The target is a C40 family peptidase from Bacteroidota, possibly a single domain of it.

Target sequence: MNKDKPETTVTGNTLEEKLGITSKEIKQSKLYSFIDEWYGAPYKYGGCLKSGVDCSCFTDLLYESVYDRKTARSSGDIFKECDKISNENLKEGDLVFFITNGKSISHVGIYLKNDKFVHASSSKGVIISDLKEAYYKKTFYSAGRLKHTS

Starting minibinder sequence: DEEDEEYEKEYFKRKKLAKEFRKLFRKRLGSKLTKDDLEIIDHILDDFVNTPFKSDDDDIDADDFVSFMSGLFDSDDEELFEEMKELFEKYLQ

Here is the predicted structure of the unmutated complex.
Amino acid sequence: MNKDKPETTVTGNTLEEKLGITSKEIKQSKLYSFIDEWYGAPYKYGGCLKSGVDCSCFTDLLYESVYDRKTARSSGDIFKECDKISNENLKEGDLVFFITNGKSISHVGIYLKNDKFVHASSSKGVIISDLKEAYYKKTFYSAGRLKHTS
Amino acid sequence: DEEDEEYEKEYFKRKKLAKEFRKLFRKRLGSKLTKDDLEIIDHILDDFVNTPFKSDDDDIDADDFVSFMSGLFDSDDEELFEEMKELFEKYLQ
Repeated sequence: MNKDKPETTVTGNTLEEKLGITSKEIKQSKLYSFIDEWYGAPYKYGGCLKSGVDCSCFTDLLYESVYDRKTARSSGDIFKECDKISNENLKEGDLVFFITNGKSISHVGIYLKNDKFVHASSSKGVIISDLKEAYYKKTFYSAGRLKHTS
Repeated sequence: DEEDEEYEKEYFKRKKLAKEFRKLFRKRLGSKLTKDDLEIIDHILDDFVNTPFKSDDDDIDADDFVSFMSGLFDSDDEELFEEMKELFEKYLQ
């Protein structure tokens, strides 16, 4: 074990561990503070509350709180409000869209960094996931950047 | 409300169908499934059950779902996919 570095396997510091950031960095960022507050909130189809939220309403709530912008209510309609971008040009706050039903855009998340994105997962609630996970690689549809509203 | 009743009815049909799909995959693919395969299956089935309605225009049918699932496994087991289609139609159509 390296004597100059403590082990950082601390239960309850999931956001710091997943993103490789400090508690200070979280407190100094509107985005990370919002994510920290909402982390683990349960999924509910059609929900817009911390007690139950779906993927697109979570996105809208995050955008309103962090970026002072509104999004459409459904993942498909949010995509219509975006410019398509390549994965190589993803920046913090960009959106990632998935087809999880075999037919249409059905899931959305907010890109953070290093292939990590935050979303309301239908099975796990609000979590940070990795675009390199097999499921998200296979269901990935497009990245998008929300257009300026008129 | 009538929309909440429709949601719950579809949710329970899908939950039953998902159980049958898990049995079928274990029976037909058992030892060939990797840990990644099992995680993908669980994600897909959880999403399928928990998101029964997406938009007004996006009804999913047996052929669309089976085609989606077949693409995820890189499998050409036609008997498996016919059984999936039969199960889908039994519970949802």

All the structures and effects below are computed, and none has been confirmed by experiment.

We begin with D47M. In the starting design, our first parent, D47 sits on binder helix 2 and hydrogen bonds to target S122. The binder bearing D47M is predicted to stick to the target worse than the parent. The mutant cannot be placed reliably on the target, so there are no new contacts to inspect. Methionine is a poor partner for a serine hydroxyl, and the loss of that hydrogen bond is a plausible cause. We keep D47.

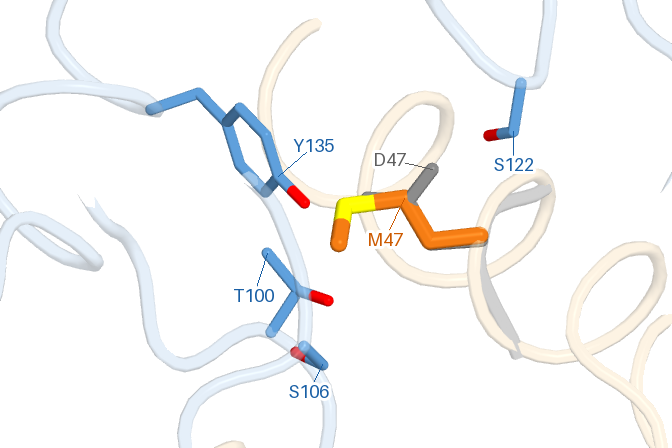
D47M laid onto the parent's pose near target T100, S106, S122 and Y135, with the old side chain gray, the new one orange and target residues blue. Throughout, dashed lines are the polar contacts of just the one model drawn; the text follows the consensus of the predictions, so the two can differ.

Next, the binder is modified through Y7D, on helix 1, where the tyrosine only grazes target Y45. Its predicted affinity holds roughly steady. D7 finds no lasting partner, while binder P52 comes to rest against Y45. The tyrosine's contact is probably too marginal to be missed, and the parent stays as it is.

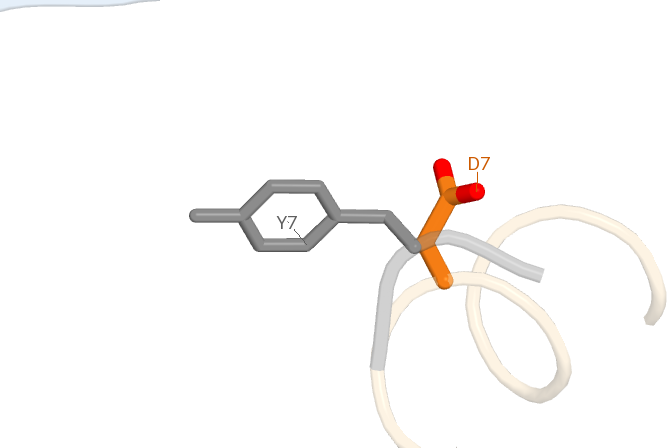
Y7D, with the old binder laid onto the new pose and no target residue near enough to draw.

Now consider H43E, T51I and F68N together. H43, on helix 2, lies against target Y135. T51, in the loop that follows, touches target Y43, and F68, on helix 3, covers target T100 and G102. With these mutations in place, the model expects the binder to underperform the parent. No dependable pose emerges. Three parts of the interface change at once, so we cannot assign blame, and the set is dropped.

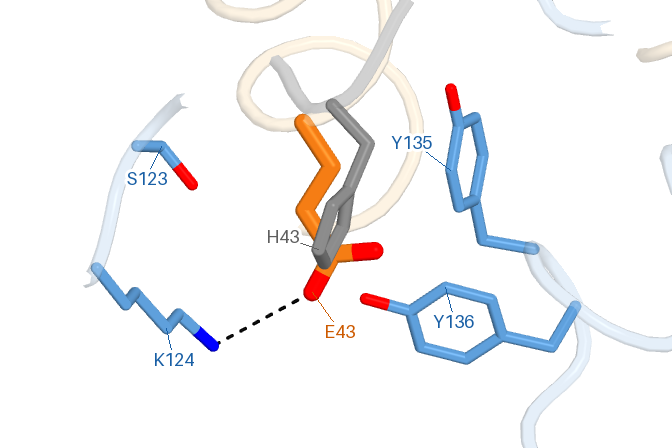
H43E, shown with target S123, K124, Y135 and Y136.

Another mutant combines Y7R, F53V and L72N. Y7 brushes target Y45, while loop residue F53 lies against that same ring and hydrogen bonds to the residue through its backbone. L72, on helix 3, makes both a backbone hydrogen bond and a packing contact with target K138. Relative to the parent, predicted binding is essentially unchanged. R7 and V53 both rest on Y45, N72 hardly reaches K138, and binder N50 settles against target S122. The new contacts may offset the lost ones, or these positions may simply be tolerant. The parent is retained.

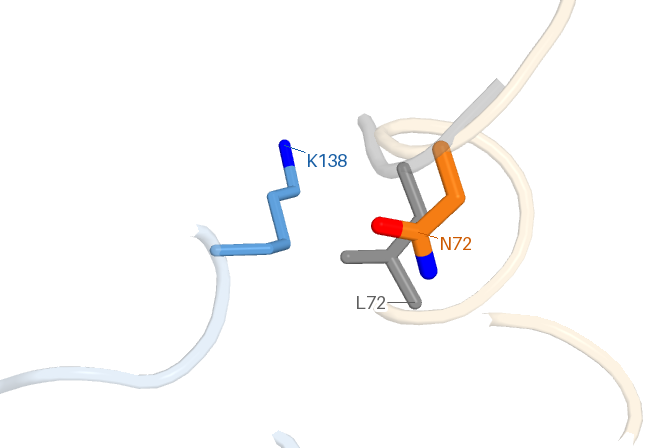
L72N, shown with target K138.

Take H43E by itself, replacing the helix 2 histidine that leans on target Y135. On this prediction, the mutation makes binding stronger. The pose shifts, and E43 keeps the Y135 contact while adding a hydrogen bond to target S123 and a salt bridge with target K124. A carboxylate suits a site offering a hydroxyl and a positive charge, which likely explains the gain. It also suggests that the earlier triple mutant suffered from T51I, F68N or the combination. The H43E mutant becomes the parent.

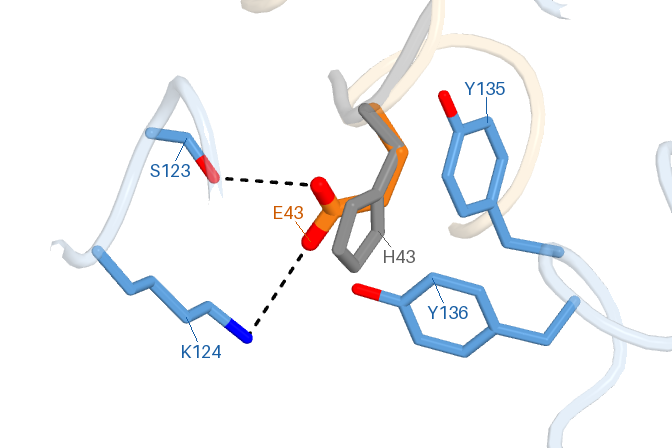
H43E beside target S123, K124, Y135 and Y136.

One position along helix 2 comes I44L, where the isoleucine also contacts target Y135. The computed verdict is an equivalent binder. L44 touches both Y135 and target T100, binder P52 meets target Y45, and binder E39 moves away from the like charge of target E133. These look helpful, yet bring no clear gain. Either hydrophobic isomer seems adequate beside the tyrosine, and I44 stays for now.

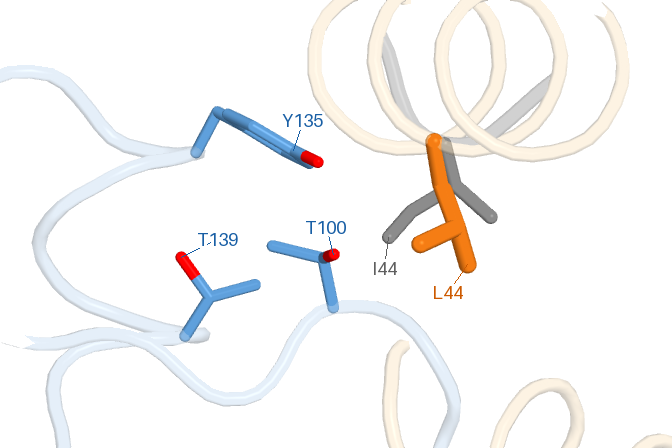
I44L, shown with target T100, Y135 and T139.

N50Q lengthens an amide side chain on helix 2. The parent's N50 sits against target S122 and hydrogen bonds to its backbone. The binder bearing N50Q is expected to hold the target less well than the parent. Q50 still touches S122, but the hydrogen bond is gone. In this parent, the extra methylene probably carries the amide out of position. The mutation is set aside.

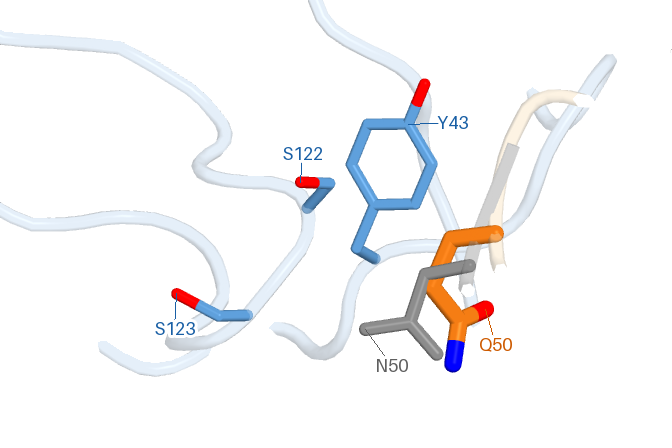
N50Q, shown with target Y43, S122 and S123.

The binder is next modified through I44L, D46A and T51I. On helix 2, I44 contacts target Y135 and D46 contacts target S123, while loop residue T51 rests on target Y43. Predicted affinity rises. A46 keeps the S123 contact and hydrogen bonds to target S122 through its own backbone. L44 lies only loosely against target T100 and Y135, and I51 skims target Y43, Y45, T100 and S106.

The neighbors rearrange too. Binder D47 trades its hydrogen bond to T100 for a packing contact, and gains a hydrogen bond to Y135 and a backbone one to S122. Binder F53 lets go of Y45. Perhaps the small alanine lets helix 2 sit more snugly, but no single mutation can be credited, and I44L alone was neutral. All three enter the parent.

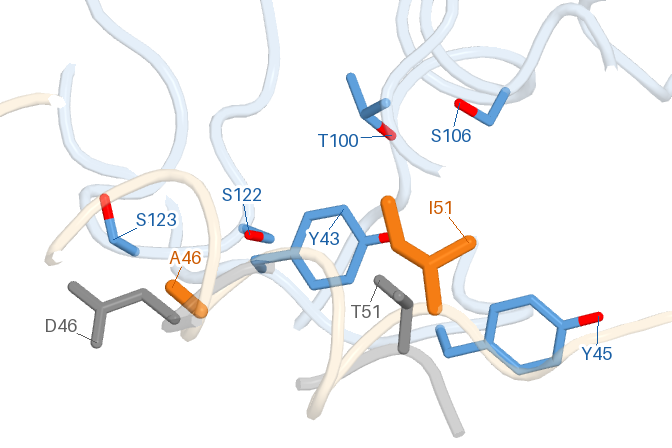
T51I and D46A, shown with target Y43, Y45, T100, S106, S122 and S123.

Now we isolate F68N. The helix 3 phenylalanine spreads over target T100, N101, G102 and T139. With F68N in place, the binder appears in the prediction to fall short of the parent. N68 hydrogen bonds to the backbone of T100 and G102 and touches N101 and G102. However, it does not reach T139, and binder A46 loses its bond to target S122. In this parent, the new polar bonds apparently do not repay those losses. F68 remains.

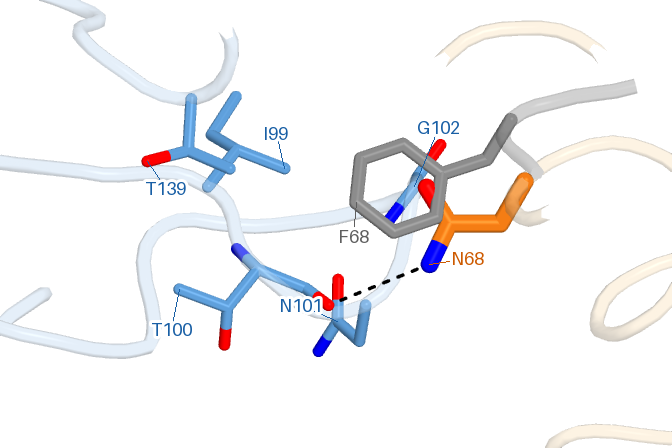
F68N, shown with target I99, T100, N101, G102 and T139.

Consider D47N with F73N and D74T. D47 is now well connected, touching target T100 and Y135 and hydrogen bonding to target S122 and Y135. F73, on helix 3, just reaches target K138, and D74, in the next loop, forms a salt bridge with that lysine. Relative to the parent, modelled binding deteriorates. N47 hydrogen bonds only to T100, and neither N73 nor T74 keeps a stable contact. Binder L44 and I51 gain some packing, but A46 and N50 lose contacts with S122, and I60 leaves target K103. The weakened hold on S122 is a reasonable suspect, as is the missing salt bridge. We keep the parent.

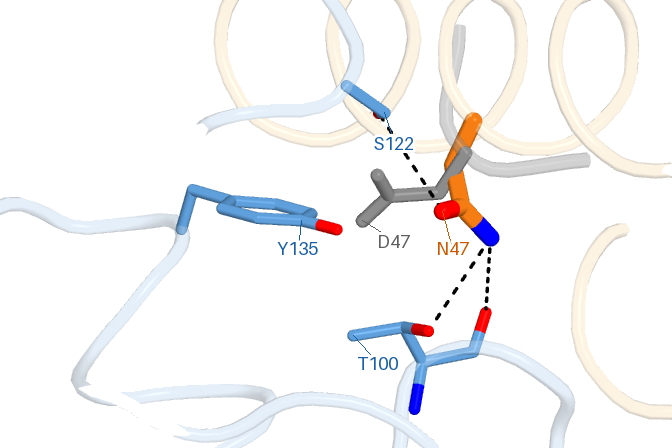
D47N, shown with target T100, S122 and Y135.

N50Q returns, joined by D58I and F73L. Here N50 touches target Y43 and S122 and hydrogen bonds to the S122 backbone. Loop residue D58 lies at the edge of target K103 and S104, and F73 grazes target K138. On this prediction, the three mutations strengthen binding. Q50 keeps its packing without the hydrogen bond, I58 brushes target N101 and S104, and L73 has no consistent partner. Elsewhere, binder I51, D64 and L72 gain contacts with target Y45, K103 and T139 respectively, while A46 loses its S122 bond and D47 loses its packing.

These contacts do not clearly explain the gain. Since N50Q alone was unfavorable in an earlier parent, either its companions or the changed background may be responsible. This mutant becomes the parent.

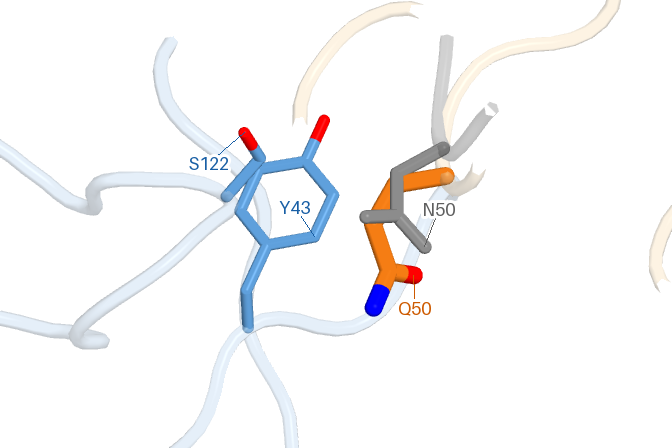
N50Q, shown with target Y43 and S122.

We turn to L44I, D59W and G71Q. L44 rests on target Y135, loop residue D59 hydrogen bonds through its backbone to target K103, and G71, on helix 3, sits just within reach of target K138. The predicted verdict is an impaired binder. I44 preserves the Y135 contact, but W59 and Q71 make no lasting ones. The isomers at position 44 were interchangeable before, so suspicion falls on the other two mutations. A bulky tryptophan could, for example, displace the loop and so break a backbone bond. None is kept.

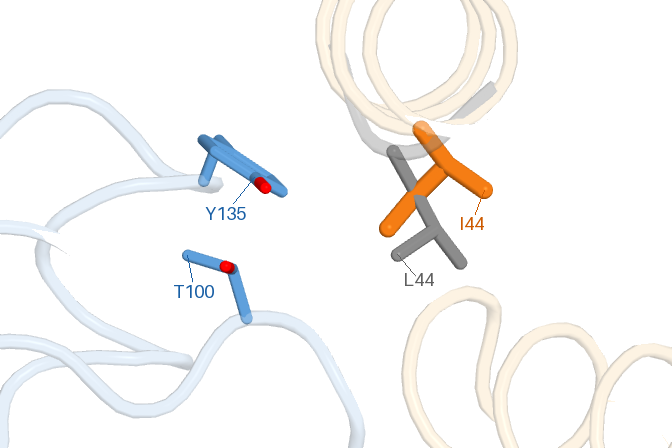
L44I, shown with target T100 and Y135.

The next mutant joins F68N to two charge reversals, E20K on helix 1 and E89K on helix 4. Neither glutamate has a regular target contact, while F68 covers target T100, N101 and G102. The binder bearing these mutations is predicted to stick about as well as the parent. Both lysines stay clear of the target, and N68 bonds to the backbone of T100 and G102. Binder D47 gains a hydrogen bond to T100 and Q50 one to the target S122 backbone, while E43 loses its salt bridge with target K124. Gains and losses may cancel, and the parent stands.

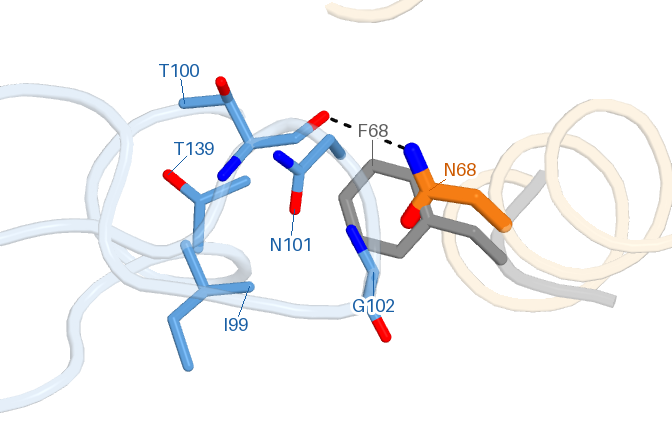
F68N beside target I99, T100, N101, G102 and T139.

Now the binder is modified through P52F, at a loop proline that lies against target Y45. Its computed affinity falls. Despite its size, F52 makes no persistent contact, and binder L44 comes away from target Y135. Binder D47 gains packing with target T100 and D74 a salt bridge with target K138, apparently without making up the difference. Proline's rigid ring may hold the loop in a shape that fits Y45. We keep P52.

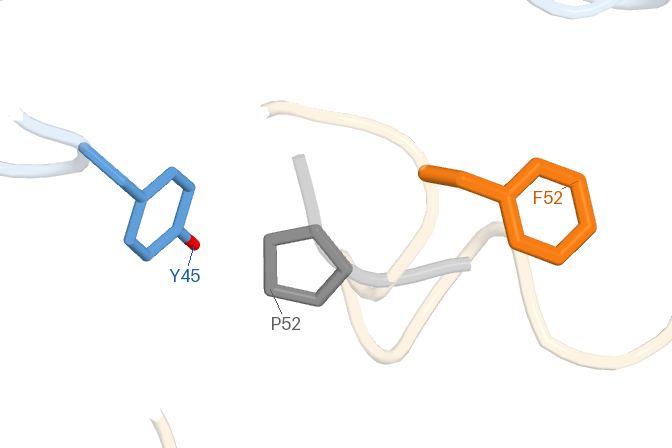
P52F, shown with target Y45.

We revisit F68N alone in the current parent, whose phenylalanine lies over target T100, N101 and G102. With the mutation in place, the binder is predicted to roughly match the parent. N68 touches N101 and G102 and hydrogen bonds to the T100 backbone, and binder D47 also gains a bond to T100. The lysines of the earlier mutant are thus not needed for a neutral result. This parent's F68 has no T139 contact to lose, which may be why the mutation costs less than it once did. F68 is retained.

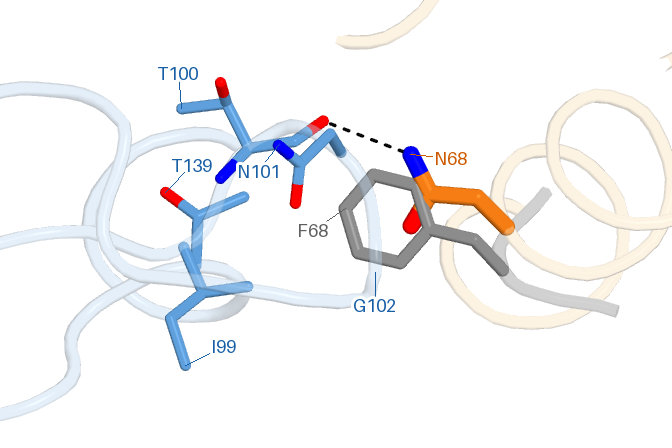
F68N, drawn with target I99, T100, N101, G102 and T139.

The best design carries H43E, I44L, D46A, N50Q, T51I, D58I and F73L. It is predicted to bind far better than the start, and its modelled interface is a confident one.

Final sequence: DEEDEEYEKEYFKRKKLAKEFRKLFRKRLGSKLTKDDLEIIDELLADFVQIPFKSDDIDIDADDFVSFMSGLLDSDDEELFEEMKELFEKYLQ

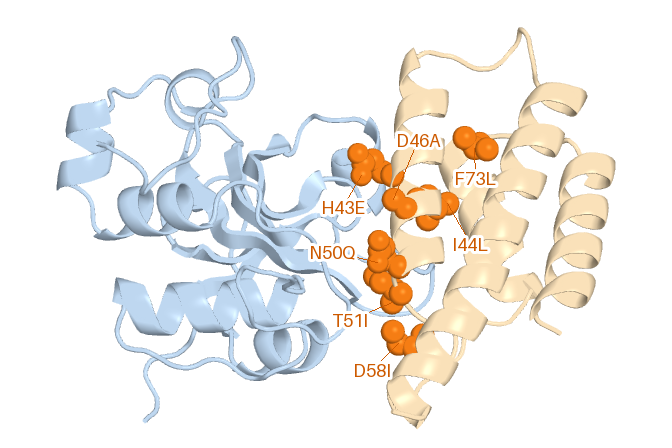
The final complex, with the target pale blue, the binder pale orange and the side chains that differ from the start as orange spheres.

What does this target want? The predictions favor a binder helix 2 laid along target S122 to K124 and Y135, with an acid at binder position 43 to meet S123 and K124, and aspartate at 47 to bond with S122 and Y135. Hydrophobic side chains at 40 and 44 cover Y135, with leucine or isoleucine serving at 44. Alanine at 46, glutamine at 50 and isoleucine at 51 are favored only as parts of combinations, and proline at 52 suits target Y45. Farther along, the D59 backbone, I60 and the acidic D64 hold target K103, while L72 meets target K138 and T139, though its replacement was tolerated in one combination. Over target T100 to G102, phenylalanine at 68 is the safer choice, since asparagine at best matches it. The predictions argue against methionine at 47 and phenylalanine at 52 and, less directly, against asparagine at 47 and added bulk at 59 or 71.